# Editing a minibinder against an Imm33-like protein

The surface this binder covers is a stretch of β-strands and neighbouring loops, where aromatic side chains mix with charged, mostly acidic ones. It belongs to an Imm33-like domain-containing protein from Gammaproteobacteria. Every structure and outcome here is computed, and none is measured.

Target sequence: MTKEQILLCEKYSTEYYGIDFDQKVGIALQTLESEPLHALRHVDEKGTSGWFIWGGEFKDDSEFFQSLCGVHLHKYCPHILKYLALKPGYRIMIDRKGFEDIWFDNELIS

Starting binder, 84 residues: QKPLVVTQEVKKNSPFELEFRDGSTVDLDARGLDFSDTSSARSFYTRKVKLRTPDGEIVTAWAQFYGPPKPSSDYVNVRITRKN

Folding the sequences together gives this model.
Amino acid sequence: MTKEQILLCEKYSTEYYGIDFDQKVGIALQTLESEPLHALRHVDEKGTSGWFIWGGEFKDDSEFFQSLCGVHLHKYCPHILKYLALKPGYRIMIDRKGFEDIWFDNELIS
Amino acid sequence: QKPLVVTQEVKKNSPFELEFRDGSTVDLDARGLDFSDTSSARSFYTRKVKLRTPDGEIVTAWAQFYGPPKPSSDYVNVRITRKN
């Protein structure tokens, strides 16, 4: 766990729920230059963290998300890393200028 | 930087107006967005929207439309967030 992840979880008064570096995220790599950046976390399962990450508007396309091991995420989306210790149910909307909107959506885990 | 937020359930088939605590308003319309449980895993839409302050200024906000858990529901959720 990192200091940034710990401080972020404390800011939102929630427990630290990290990912293992061999767990996978779903990520729309072709969208990451668009703002805002989005992420949401479903319940984690075998080998998956439950995270889905994209920029701009979501598209309902079976090929929209690619699978990426979390250990490689720093190469593609370093700005999202500090948020990835938020537990399943969290939604994230951020930009590169300090805006963040972090909230819990119980529908993601029910 | 703490955003200003309004969250509300709104009917899918009507335009609606939301008001922030500072008196700013925005007109929104969820018609044409697809929230059926067969269209996407989460039926989630983000839109940049313009709202009017009490002073008449136009400012940008983000609207996140997302479906309720029940596929038969007449309403959707909207969360509107702006920079403070």

Each trial edits the template, meaning the best design so far. Edits always name binder residues.

## Arg42Leu, Trp62Tyr and Lys83Ile

What happens when two basic residues turn hydrophobic and a tryptophan shrinks?

Predicted binding is unchanged, so the template stays. The binder's loop residue Arg42 only grazes target His42, whereas leucine packs against target Leu40, Phe52 and Phe58. On the binder's strands, Tyr62 keeps tryptophan's contacts with target Pro36, Met93 and Phe99, and Ile83 rests on that phenylalanine as lysine does.

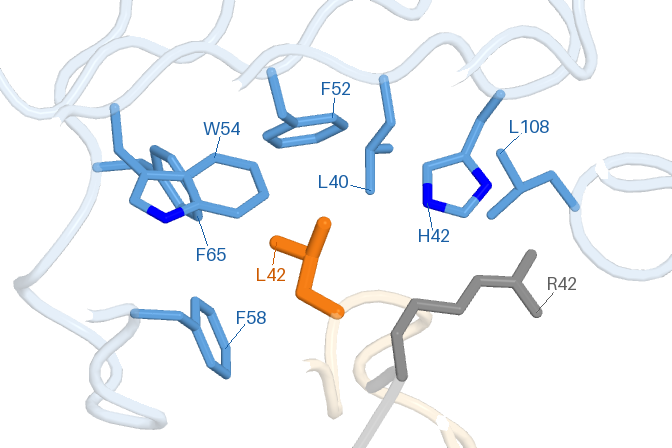
Arg42Leu near target Leu40, His42, Phe52 and Phe58, with the old side chain gray, the new one orange and target residues blue. Only one of the repeated predictions is pictured each time, with dashes for its possible hydrogen bonds; the text goes by what most predictions agree on, which may be fewer bonds.

## Ala41Leu, Phe44Gln and Thr81Ser

How does a larger loop residue fare alongside two strand edits?

Predicted affinity rises, and this becomes the template. Binder Phe44 packs against target Trp54 and Arg91; glutamine keeps the tryptophan contact and hydrogen-bonds to the arginine, perhaps suiting its polar tip better. Binder Leu41 adds a backbone hydrogen bond to the same arginine. Binder Ser81 gives up target Phe99 but retains the hydrogen bond to target Asp101. No edit can claim the gain alone.

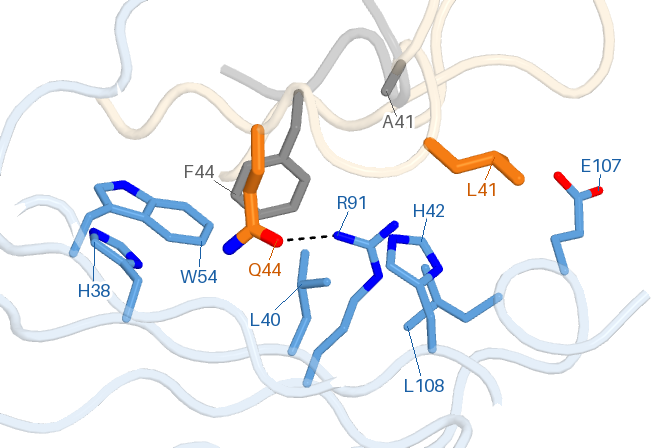
Phe44Gln and Ala41Leu beside target Leu40, Trp54 and Arg91.

## Gln44Ile and Tyr66His

What do isoleucine and histidine bring to these strand positions?

Predicted binding is reduced, and the pair is dropped. The side chain of binder Ile44 cannot hydrogen-bond to target Arg91, and it leaves target Trp54. Binder Tyr66 lies against target Arg91 and Trp103, while the smaller histidine merely brushes the arginine. Loosening this patch from both sides probably explains the loss.

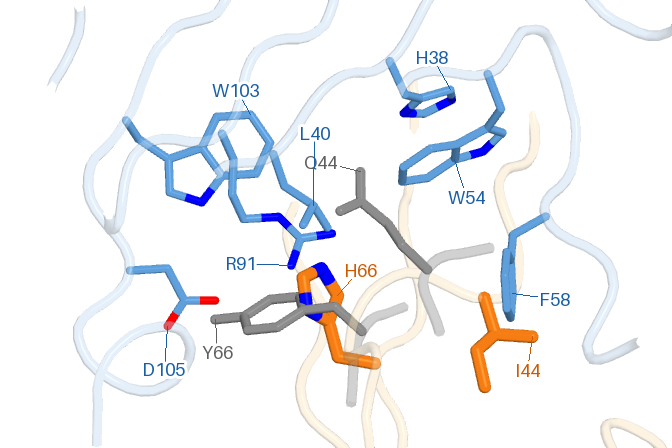
Gln44Ile and Tyr66His with target Trp54, Arg91 and Trp103.

## Asp34Gln, Asp37Thr and Pro69Asp

Does rearranging the acidic residues in the binder's loops matter?

The predicted effect is neutral, and the template stands. Binder Asp34 and Asp37 sit near the like-charged target Asp60. Replacing them removes that repulsion, but also a backbone hydrogen bond from position 37, so the effects may cancel. Binder Asp69 loses proline's contact with target Glu107.

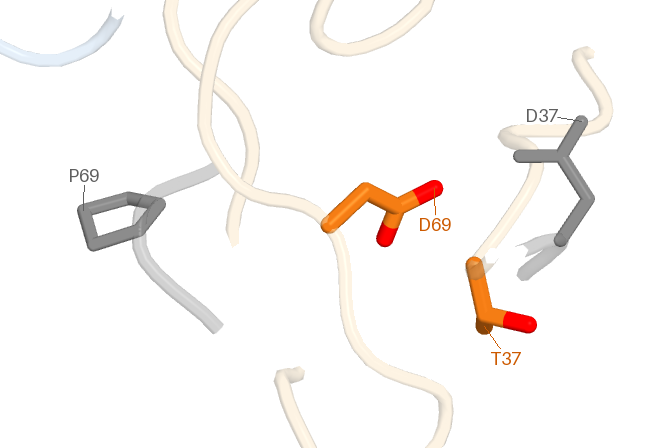
Asp37Thr and Pro69Asp, with the old binder laid onto the new pose and no target residue near enough to draw.

## Pro3Leu and Asp37Asn

What comes of a leucine in the first strand and an amide in place of an acid?

These edits are expected to enhance affinity, and both join the template. Binder Pro3 has no steady contact, but leucine reaches target Phe99 and Asp101. Binder Asn37 hydrogen-bonds to target Asp60 without aspartate's repelling charge. Either change could contribute, as could a new hydrogen bond between binder Thr46 and target His38.

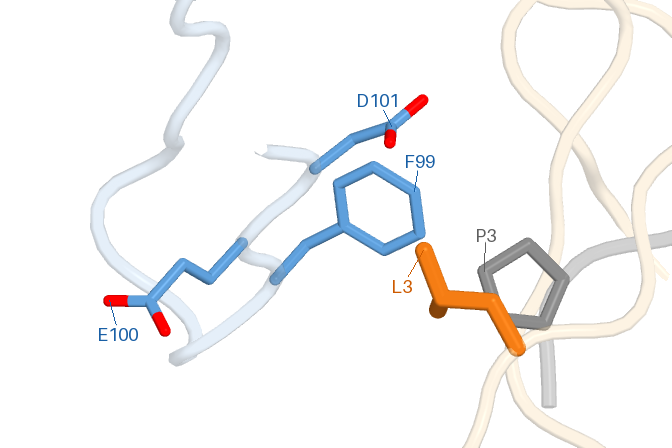
Pro3Leu next to target Phe99, Glu100 and Asp101.

## Arg47Tyr and Lys83Asp

How does the design respond to replacing two basic strand residues?

Predicted binding is unchanged, and neither edit is kept. Binder Tyr47 loses arginine's salt bridge to target Glu57, and binder Asp83 hardly reaches target Phe99, which lysine packs against. These contacts seem dispensable, although new packing by binder Gln64 and Arg79 may compensate.

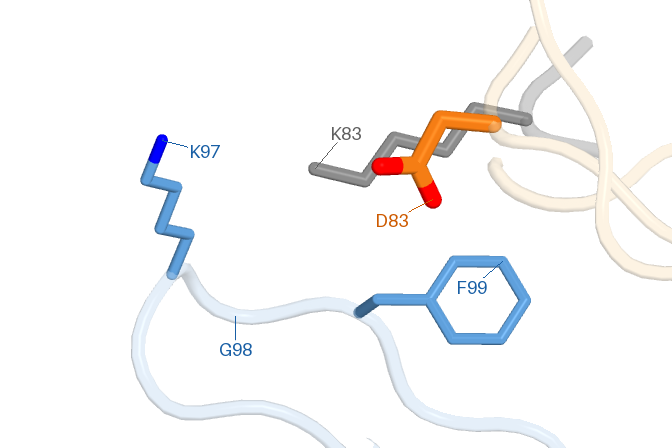
Lys83Asp near target Lys97, Gly98 and Phe99.

## Arg79Gln and Arg82Asp

What if two arginines in the last strand are exchanged?

Predicted affinity falls sharply, and the template is retained. The variant has no reliable pose, so only the old contacts offer clues. Binder Arg79 forms a salt bridge with target Asp101 and lies against target Trp103, whereas binder Arg82 just skims target Phe99. Losing Arg79 is the likelier cause, though added negative charge near an acidic surface may also hurt.

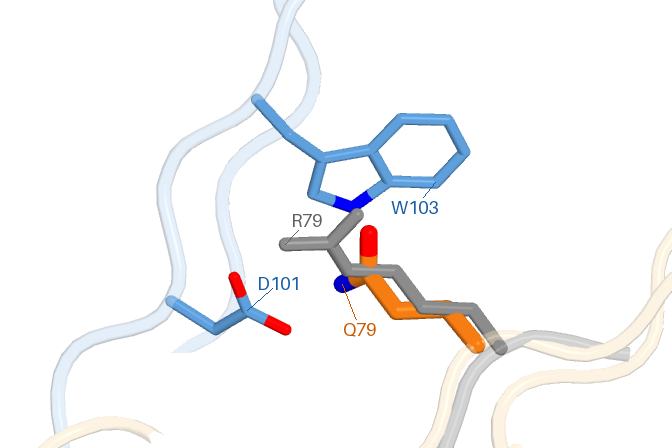
Arg79Gln with target Asp101 and Trp103, the variant laid onto the earlier design's pose.

## Leu3His and Ser39Pro

How do a polar ring and a loop proline compare with the template?

The predicted effect is negative, so both are set aside. Binder His3 loses leucine's packing on target Phe99 and Asp101, suggesting that a hydrophobic side chain helps here. Neither serine nor proline at binder position 39 makes steady contact, but proline could alter the loop's shape.

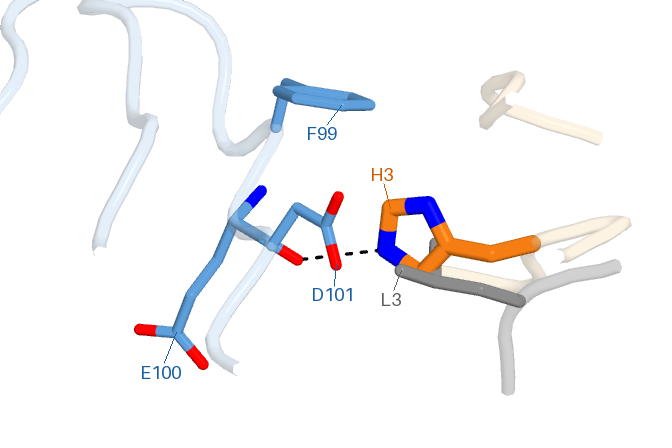
Leu3His beside target Phe99, Glu100 and Asp101.

## Ser40Gln, Trp62Leu and Tyr66Lys

What follows when two aromatic residues are replaced and a loop serine grows?

Predicted binding is greatly reduced, and the edits are discarded. No dependable pose emerges. In the template, binder Trp62 covers target Pro36, Met93 and Phe99, binder Tyr66 meets target Arg91 and Trp103, and binder Ser40 makes a backbone hydrogen bond to target His42. Removing both rings plausibly costs broad packing, and lysine might repel the arginine.

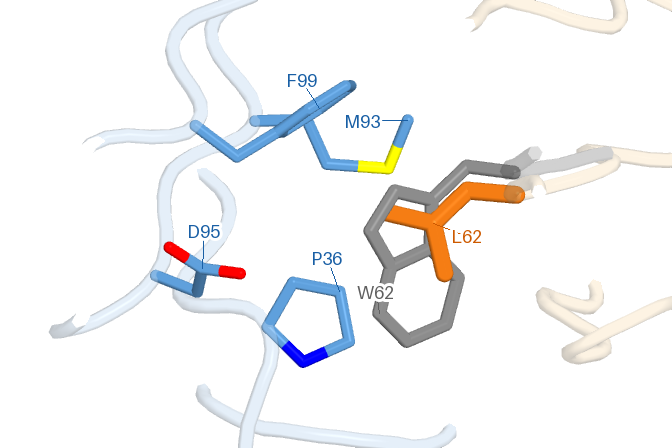
Trp62Leu with target Pro36, Met93, Asp95 and Phe99.

## Leu3Phe and Gln44Glu

What do a bulkier hydrophobic residue and an added acid do together?

The pair is expected to reduce affinity severely, and the template holds. The variant's placement is too uncertain to read. Phenylalanine may crowd target Phe99, where binder Leu3 fits. Binder Glu44 could in principle pair with target Arg91, but it also adds charge near an acidic loop. The cause remains open.

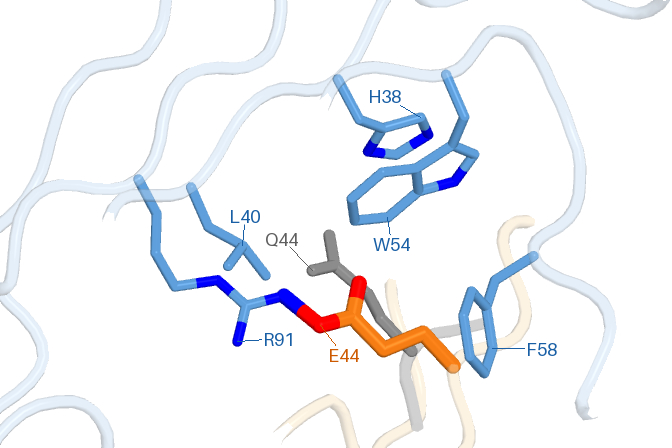
Gln44Glu near target Trp54, Phe58 and Arg91.

## Arg42Gln and Tyr66Glu

How does a shift toward negative charge at these positions play out?

Predicted affinity falls, and neither edit carries forward. In this template, binder Arg42 hydrogen-bonds to the backbone of target Glu107 and packs against target Leu108; glutamine makes only glancing contacts. Binder Glu66 gains a salt bridge to target Arg91, but loses target Trp103 and approaches target Asp105. Lost packing and repulsion may outweigh the bridge.

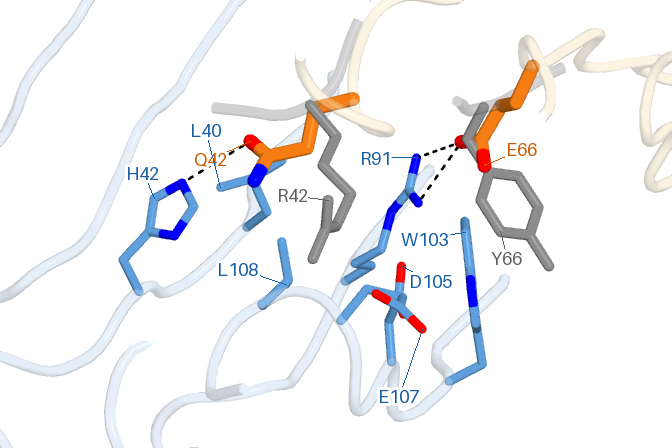
Arg42Gln and Tyr66Glu among target Arg91, Trp103, Asp105, Glu107 and Leu108.

## Leu41Ile and Arg42Asn

What about editing two adjacent loop residues?

Predicted binding is unchanged, leaving the template in place. Binder Leu41 packs against target His42, Phe52 and Phe65, while isoleucine makes only light contact. Binder Asn42 gives up arginine's hold on target Glu107 and Leu108. The contacts do not explain why these losses are tolerated.

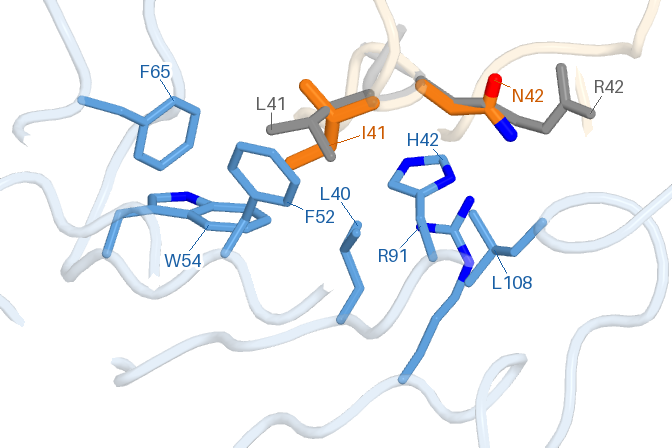
Leu41Ile and Arg42Asn near target His42, Phe52, Phe65 and Leu108.

## Thr46Val and Pro69Lys

What results from removing a strand hydroxyl and adding a loop charge?

Predicted binding is improved, giving a new template. Binder Val46 trades threonine's hydrogen bond to target His38 for packing on target Pro36 and Glu57, and keeps the backbone bond to that glutamate. Binder Lys69 forms a salt bridge with target Glu107, which proline only touches. Nearby, binder Arg42 settles against target Trp54, while binder Gln44 leaves target Trp54 and Arg91. The gain may reflect this whole rearrangement.

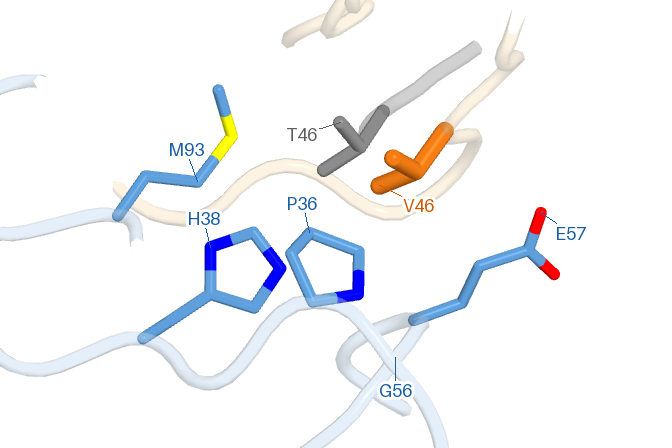
Thr46Val beside target Pro36, His38 and Glu57.

## Arg42Ala and Gln64Leu

How does the design take a shortened loop residue and a more hydrophobic strand?

The predicted effect is strongly negative, and the template stays. Binder Arg42 now hydrogen-bonds to target His42 and lies against target Trp54, Phe58 and Phe65, contacts alanine is too short to maintain. Binder Leu41 also loses its backbone bond to target Arg91. Binder Leu64 keeps target Met93 and adds target Trp103, so the disturbed loop is the likelier cause.

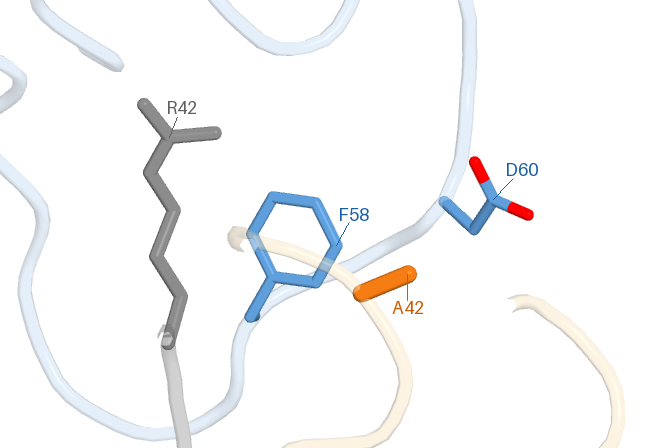
Arg42Ala near target Phe58 and Asp60, with the old binder laid onto the new pose.

## Asn37Asp, Arg42His and Arg82Lys

What happens when an aspartate returns and two arginines change?

Predicted affinity drops steeply, and the edits are not kept. Binder His42 touches target Leu40 and Phe58 but loses arginine's hydrogen bond and its packing on target Trp54 and Phe65. Binder Asp37 and Lys82 lose only faint contacts. The salt bridge from binder Lys69 to target Glu107 also disappears, suggesting a wider shift.

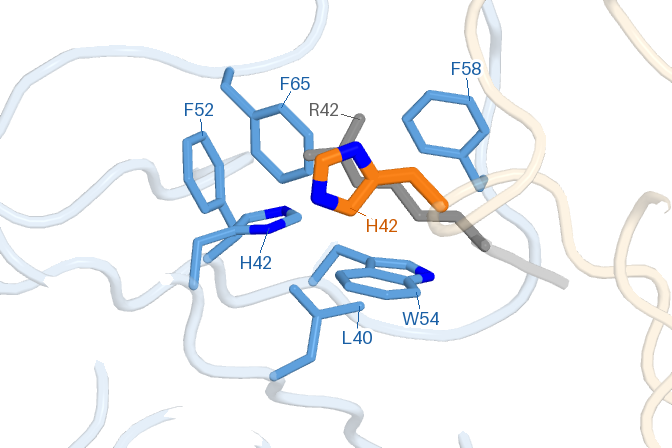
Arg42His among target Leu40, His42, Trp54, Phe58 and Phe65.

## Arg42Phe and Trp62Tyr

How do phenylalanine and tyrosine serve at these positions?

The edits are expected to reduce affinity, so the template remains. Binder Phe42 preserves the packing on target Trp54, Phe58 and Phe65 but cannot hydrogen-bond to target His42. Binder Tyr62 keeps most of tryptophan's contacts, including a hydrogen bond to target Asp95, but loses target Glu35. Since Tyr62 appears in an earlier neutral trial, position 42 is the stronger suspect, though that template differs.

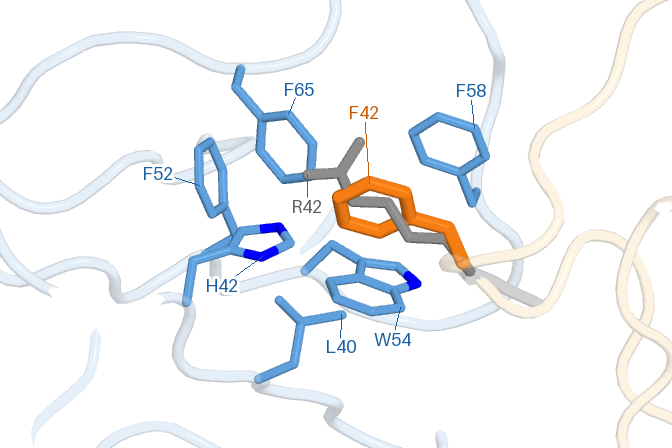
Arg42Phe with target His42, Trp54, Phe58 and Phe65.

## The resulting design

Which design comes out best?

It is the template carrying Pro3Leu, Asp37Asn, Ala41Leu, Phe44Gln, Thr46Val, Pro69Lys and Thr81Ser. Its predicted binding is greatly improved over the start, and its interface is modelled with confidence.

Final sequence: QKLLVVTQEVKKNSPFELEFRDGSTVDLDARGLDFSNTSSLRSQYVRKVKLRTPDGEIVTAWAQFYGPKKPSSDYVNVRISRKN

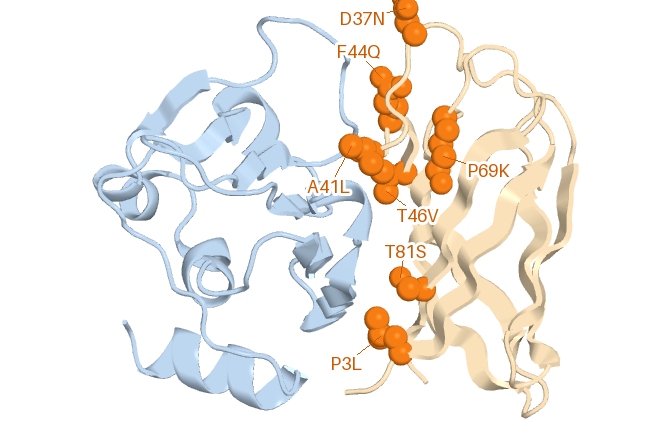
The final complex, with the target pale blue, the binder pale orange and side chains differing from the start as orange spheres.

## What does this target want from a binder?

Because edits always come in groups, each preference is an inference. The predictions favor hydrophobic cover for target Pro36, Met93 and Phe99, supplied by a large aromatic at binder position 62, with leucine at 3 and valine at 46. They also favor complementary partners for the target's acids: binder Arg79 and Ser81 at target Asp101, and binder Lys69 at target Glu107.

At binder position 42, the predictions favor arginine, which in the final pose combines aromatic packing with a hydrogen bond, although earlier templates tolerate leucine or asparagine. Beside it, binder Leu41 bonds through its backbone to target Arg91, and binder Gln44 rests on target Phe58. Binder Tyr66 has no steady final contact, yet every variant replacing it has lower predicted affinity. Binder positions 47 and 83 appear more forgiving.

The predictions argue against removing Arg79, stripping both aromatic rings from 62 and 66, shortening 42 to alanine, or placing acids at 37, 44, 66 or 82 of the binder.